# An antibody Fv against a thioredoxin-like regulator of GroEL

The target, a thioredoxin-like negative regulator of GroEL from Burkholderiales, is modelled with this sequence: MSAVLDLYCLCAEWCGTCREVRPTLEGLAAADAGLRLQWVDIEDEAERVGDLDIETFPTLLLAQGEQVLFFGPSLPQEAALRQLVLRAQEGRALQGAEPQAQALLQRLRG

The starting Fv has this sequence: VH: DVQLQESGPGLVKPSQSLSLTCTVTGYSSTTFPLWNWIRQFPGNELEWMGYISYRGRTNYNPSLKSRISITRDTSKNQFFLQLNPVTTEDTATYYCARRPADIYDSYYWGQGTLVTVSA VL: DIKMTQSPSLMSASPGEKVTMTCSASSSIIIVYWYQQKPRSSPKPWIYLTSFLYSGVPARFSGSGSGTSYSLTISSMEAEDAATYYCQQSQNGTTTFGAGTKLEIK

The site spans Trp14 to Glu20, an acidic loop from Gly50 to Glu55, the adjoining Thr56 to Pro58, and Pro73 to Gln77. Binder residues carry H: or L: and are numbered sequentially along each chain; unprefixed residues belong to the target. All structures and outcomes come from computation, with nothing measured experimentally. Each trial modifies the baseline, the best design so far.

## CDR-H3 and its neighbours

Trial 1 combines H:Arg57Asn with H:Ile103Trp. The arginine forms salt bridges with Asp51 and Asp53, while the isoleucine lies against Thr56, Phe57, Pro58 and Ser74. This binder is predicted to underperform the baseline by a wide margin. No reliable complex emerges, so lost charge and excess bulk are only possible explanations.

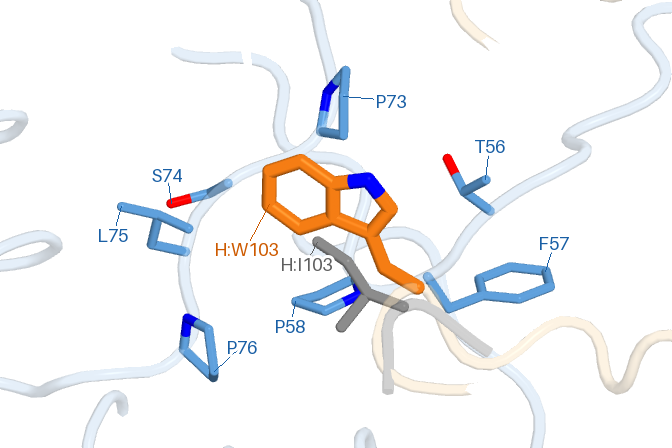
H:Ile103Trp near Thr56, Phe57 and Pro58, with the old side chain gray, the new one orange and target residues blue. Each close-up shows one of several predicted models, with close polar atoms joined by dashes; some don't hold up in repeat predictions, and the text doesn't count them.

Trial 2 pairs H:Asp102Trp with L:Ile31Val. The aspartate touches Cys15 and hydrogen-bonds to Thr17; the isoleucine contacts Leu75. Put simply, the modelled binder sticks far less tightly. Its placement is uncertain, but tryptophan probably cannot replace a carboxylate at the start of the Thr17 helix.

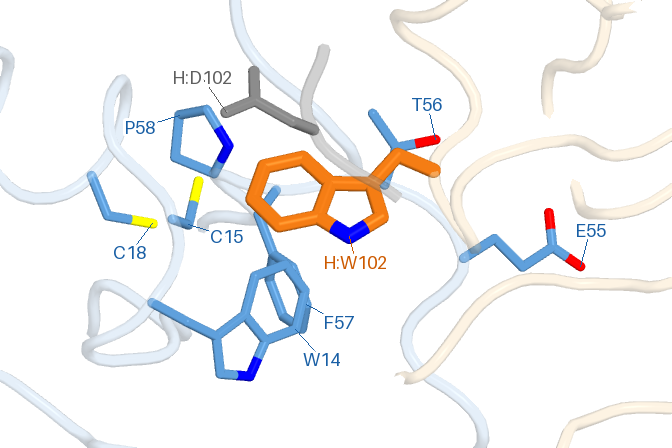
H:Asp102Trp, laid onto the baseline pose, near Trp14, Cys15 and Phe57.

Trial 3 introduces H:Ala101Leu and L:Asn92Arg. The alanine rests on Phe57 and shares a backbone hydrogen bond with it; the asparagine has no stable partner. The predicted effect on affinity is strongly beneficial, and both substitutions enter the baseline. H:Leu101 keeps those contacts and reaches Glu55, while L:Arg92 only grazes Gln95 and Glu98. Added packing is a plausible cause, although neither substitution is tested alone.

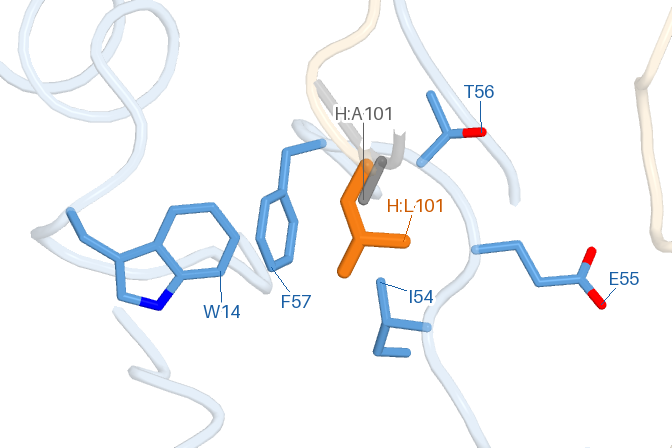
H:Ala101Leu beside Glu55 and Phe57.

Trial 4 makes H:Thr31Asn and H:Tyr104Trp. The threonine brushes Trp14, and the tyrosine lies against Thr17 and Pro76. Here the pair lowers predicted binding. H:Asn31 remains peripheral, while H:Trp104 adds a hydrogen bond to Thr17 and contact with Gln77. H:Tyr54 leaves Ile42, but the contacts do not clearly explain the decline.

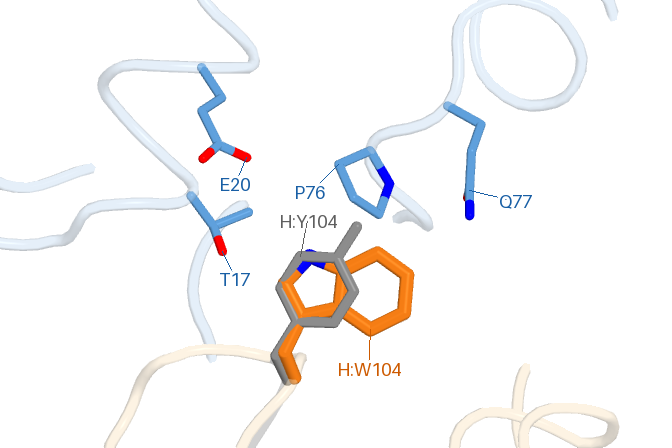
H:Tyr104Trp among Thr17, Pro76 and Gln77.

## The acidic loop and its surroundings

Trial 5 joins H:Phe32Asn to H:Tyr51Phe. The phenylalanine contacts Trp14 and Glu43, and the tyrosine hydrogen-bonds to Glu55. Once both are introduced, the modelled interaction persists essentially unaltered, so the baseline stands. H:Phe51 still touches Glu55 but lacks the bonding hydroxyl; a new hydrogen bond from H:Asn32 to Glu43 may compensate.

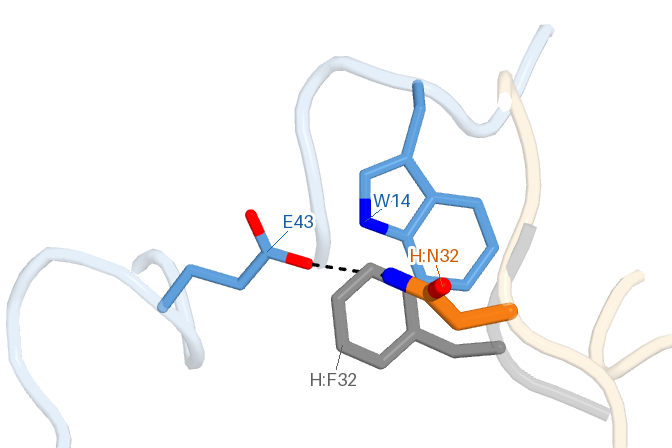
H:Phe32Asn beside Trp14 and Glu43.

Trial 6 tests H:Ser53Asn and H:Arg55Phe. The serine hydrogen-bonds to Asp53, while the arginine pairs with Asp53 and bonds to the Gly50 and Leu52 backbone. Binding holds about steady in the model, and neither is kept. H:Phe55 finds no lasting contact, but H:Asn53 and now H:Tyr51 hydrogen-bond to Asp53, perhaps making the arginine dispensable.

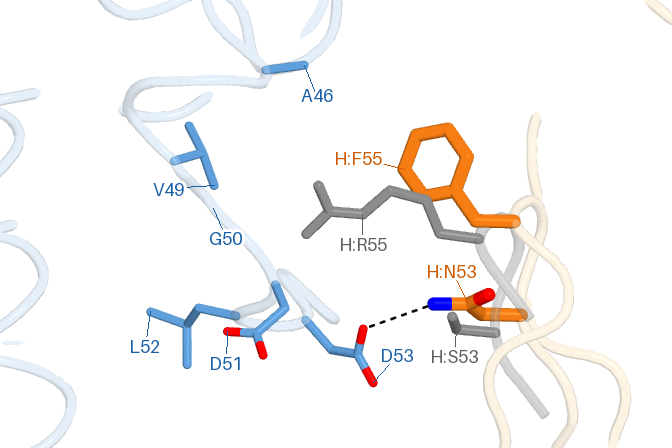
H:Arg55Phe and H:Ser53Asn along Gly50 to Asp53.

Trial 7 combines H:Arg57Tyr, H:Arg99Leu and H:Ile103Leu. The original residues engage, respectively, Asp51 and Asp53, Thr56, and the Thr56 to Pro58 stretch with Pro76. The variant is expected to fall far short of the baseline. It has no dependable pose; removing two positive charges near an acidic loop may be responsible, as may the altered branching at H:103.

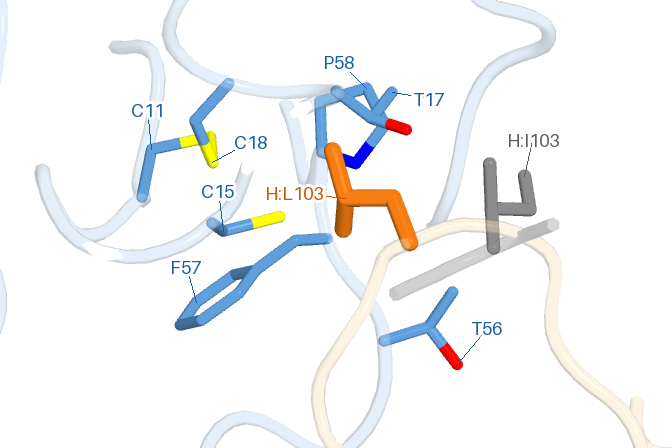
H:Ile103Leu, laid onto the baseline pose, near Thr56, Phe57 and Pro58.

Trial 8 introduces H:Leu34Phe and L:Ile31Leu, at positions touching Glu55 and Leu75 respectively. The binder is predicted to stick more tightly, and both are carried forward. H:Phe34 spans Asp53, Ile54 and Glu55, while L:Leu31 shifts to Thr56 and Pro73, and L:Ile30 also reaches Pro73. Better packing by either chain could account for the gain.

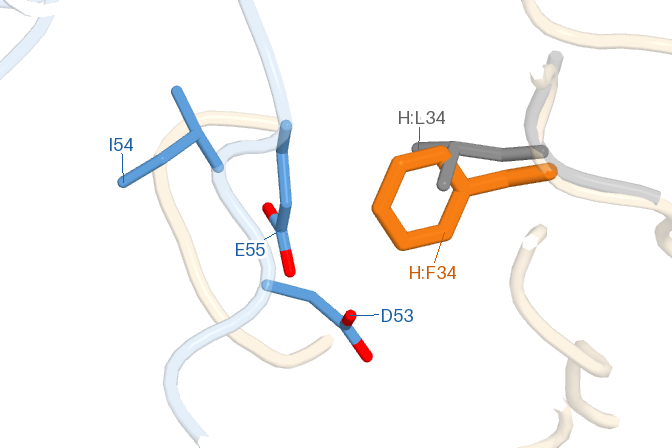
H:Leu34Phe against Asp53, Ile54 and Glu55.

Trial 9 pairs H:Arg99Asn with L:Ser28Leu. The arginine forms a salt bridge with Glu55 and a hydrogen bond with Thr56; the serine only skims Gln95. The computed effect on affinity is severely detrimental. No trustworthy complex is obtained, and the likelier cause is that short, neutral asparagine cannot serve Glu55 as arginine does.

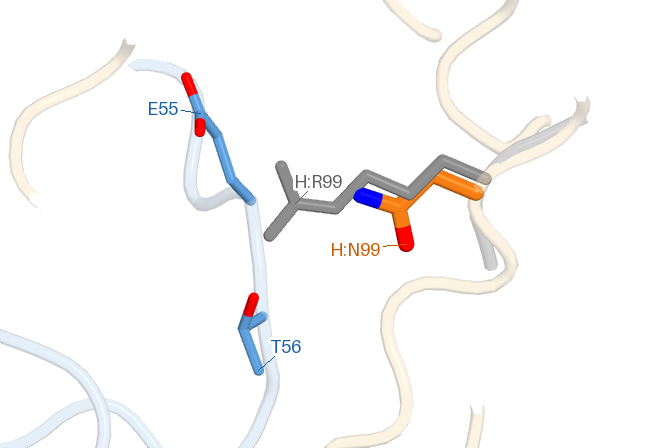
H:Arg99Asn near Glu55 and Thr56.

Trial 10 makes H:Phe34Gly and H:Ser53Thr. The ring covers Asp53 to Glu55, and the serine hydrogen-bonds to Asp53. Here the substitutions sharply lower predicted binding. The pose is unresolved, but glycine presumably leaves a cavity and loosens its loop; threonine's extra methyl may also interfere.

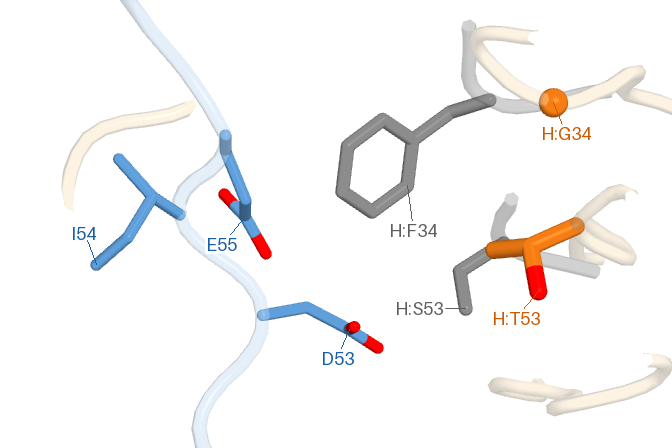
H:Phe34Gly and H:Ser53Thr, laid onto the baseline pose, beside Asp53 to Glu55.

Trial 11 tests H:Leu101Ile and L:Ile30Ser. The leucine contacts Trp14, Glu55 and Phe57, and the isoleucine rests on Pro73. With both in place, the modelled interaction weakens. H:Ile101 retains its contacts and adds Thr56, whereas L:Ser30 scarcely reaches Pro73. Lost nonpolar packing by the light chain is therefore a reasonable suspect.

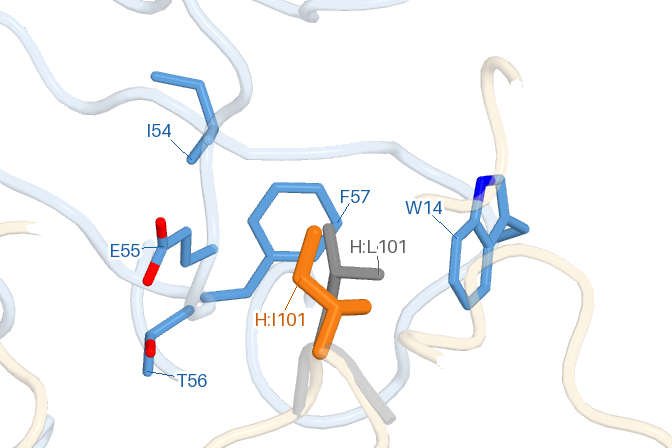
H:Leu101Ile among Trp14, Glu55, Thr56 and Phe57.

Trial 12 combines H:Phe34Lys and H:Tyr51Asn, replacing the ring over Asp53 to Glu55 and a hydrogen-bond donor to Glu55. Binding drops steeply, according to the model. H:Lys34 forms a salt bridge with Glu55 but abandons Asp53 and Ile54, H:Asn51 disengages, and H:Arg99 loses its bond to Thr56. The added charge apparently cannot repay these losses.

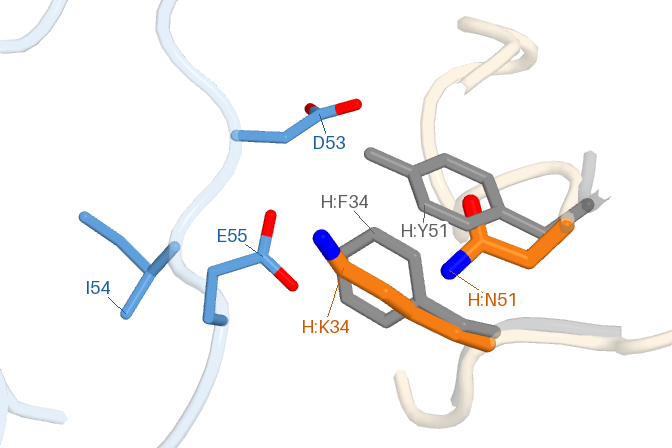
H:Phe34Lys and H:Tyr51Asn near Asp53, Ile54 and Glu55.

Trial 13 pairs the reversion H:Phe34Leu with L:Phe52Asn. The heavy-chain ring covers Asp53 to Glu55; the light-chain ring just brushes Gln77. This binder is predicted to match the baseline, which is retained. H:Leu34 touches only Glu55 and L:Asn52 has no steady partner, while H:Tyr51 regains packing on Glu55. Leucine thus seems adequate, which cautions against crediting H:Phe34 alone for trial 8.

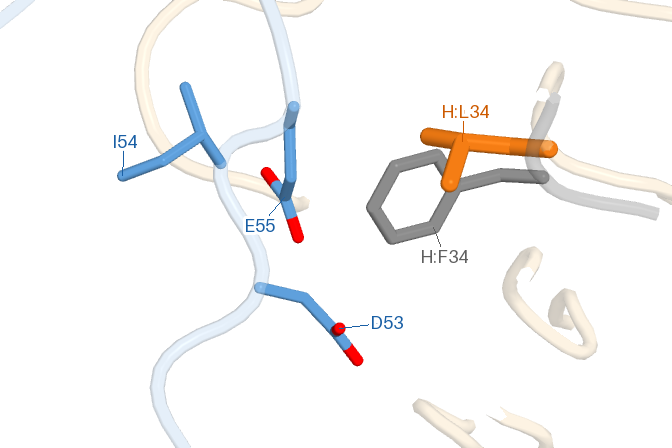
H:Phe34Leu beside Asp53, Ile54 and Glu55.

## The Thr17 helix and the Phe57 loop

Trial 14 introduces H:Phe32Tyr, H:Pro33Ile and H:Tyr104Arg. The phenylalanine lightly touches Trp14 and Glu43, the proline has no stable contact, and the tyrosine meets Thr17, Pro76 and Gln77. The binder is expected to stick more tightly, and all three join the baseline. H:Tyr32 packs against Trp14, Ile42 and Glu43 and hydrogen-bonds to Glu43. H:Arg104 bonds to Thr17 and forms a salt bridge with Glu20, while H:Ile33 stays out of contact. Engaging the two glutamates plausibly helps, though the contributions cannot be separated.

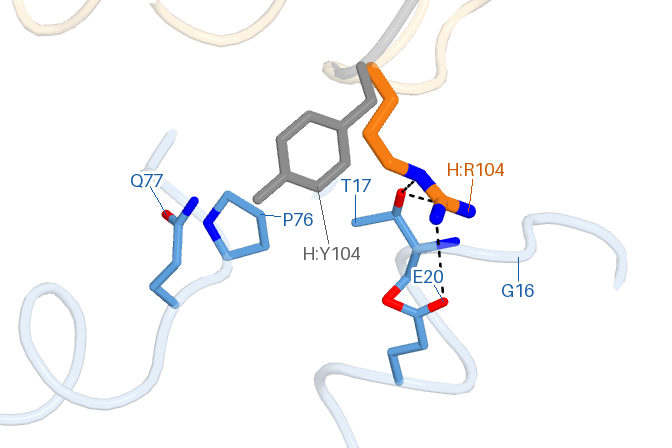
H:Tyr104Arg near Thr17, Glu20, Pro76 and Gln77.

Trial 15 makes H:Phe34Trp, H:Arg99Tyr and H:Ile103Val. The phenylalanine covers Asp53 to Glu55, the arginine now only grazes Thr56, and the isoleucine contacts Thr56 to Pro58 and Pro76. The predicted effect on affinity is strongly detrimental. H:Trp34 keeps the same partners and H:Tyr99 touches Glu55, but H:Val103 loses Pro76, and the hydrogen bonds from H:Tyr51 and H:Ser53 disappear. Two larger rings may disturb the polar network around the acidic loop.

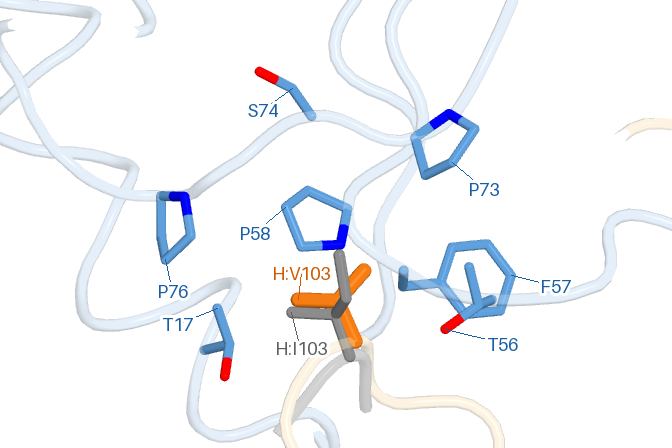
H:Ile103Val among Thr17, Thr56, Phe57, Pro58 and Pro76.

Trial 16 combines H:Arg55Leu, H:Asp102Gly and H:Ile103Pro. The arginine binds Gly50 and Asp53, the aspartate holds Cys15 and Thr17, and the isoleucine packs around Phe57 and bonds to its backbone. Here predicted binding falls greatly. H:Leu55 lies along Asp51 to Asp53, H:Gly102 makes little contact, and H:Pro103 touches only Thr17. H:Leu101 also loses its backbone bond to Phe57, and H:Arg104 releases Thr17 and Glu20. Proline lacks an amide hydrogen and glycine adds flexibility, so CDR-H3 probably slips out of register.

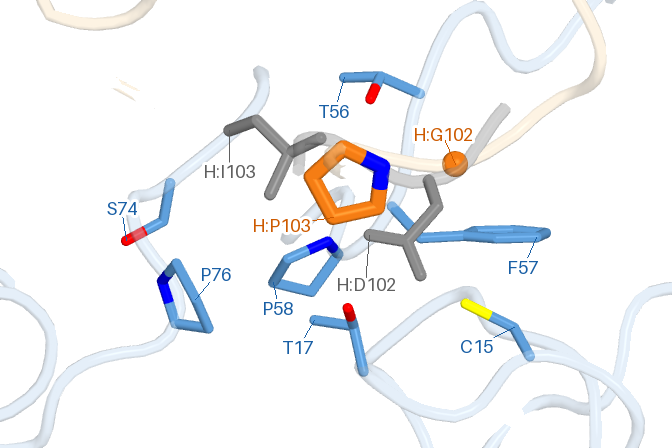
H:Ile103Pro and H:Asp102Gly near Cys15, Thr17 and Phe57.

## What the target asks of a binder

The best design is that of trial 14, which also carries the substitutions from trials 3 and 8: VH: DVQLQESGPGLVKPSQSLSLTCTVTGYSSTTYIFWNWIRQFPGNELEWMGYISYRGRTNYNPSLKSRISITRDTSKNQFFLQLNPVTTEDTATYYCARRPLDIRDSYYWGQGTLVTVSA VL: DIKMTQSPSLMSASPGEKVTMTCSASSSIILVYWYQQKPRSSPKPWIYLTSFLYSGVPARFSGSGSGTSYSLTISSMEAEDAATYYCQQSQRGTTTFGAGTKLEIK

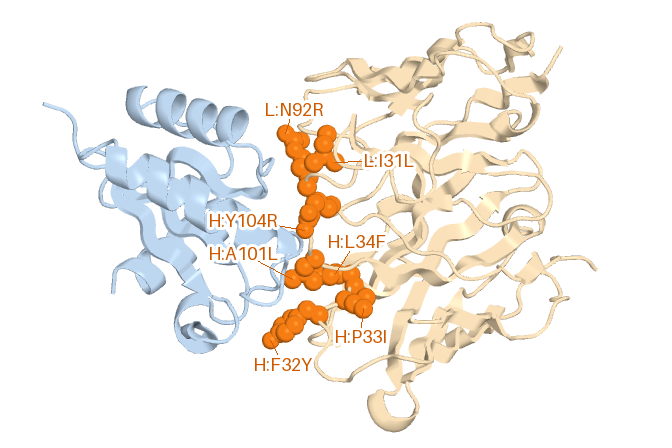
The final complex, with the target pale blue, the binder pale orange and side chains that differ from the start as orange spheres.

This design is predicted to bind far better than the starting Fv, with a confidently modelled interface. Because substitutions were always grouped, preferences at single positions remain inferences.

The predictions favor a CDR-H3 that pairs with the Phe57 backbone through H:101 and H:103, with leucine at the first and isoleucine at the second. They favor aspartate at H:102 against Thr17 and arginine at H:104 toward Glu20. Along the acidic loop, they support phenylalanine or leucine at H:34, hydrogen-bonding groups at H:51 and H:53, and arginine at H:57 and H:99. Tyrosine at H:32 suits Trp14 and Glu43, and aliphatic residues at L:30 and L:31 suit Pro73 to Leu75. H:55 and L:52 appear more tolerant.

The changes to avoid are replacements of H:Arg57, H:Arg99, H:Asp102 or H:Ile103, and glycine, lysine or tryptophan at H:34. Every variant containing one of these is predicted to bind far more weakly.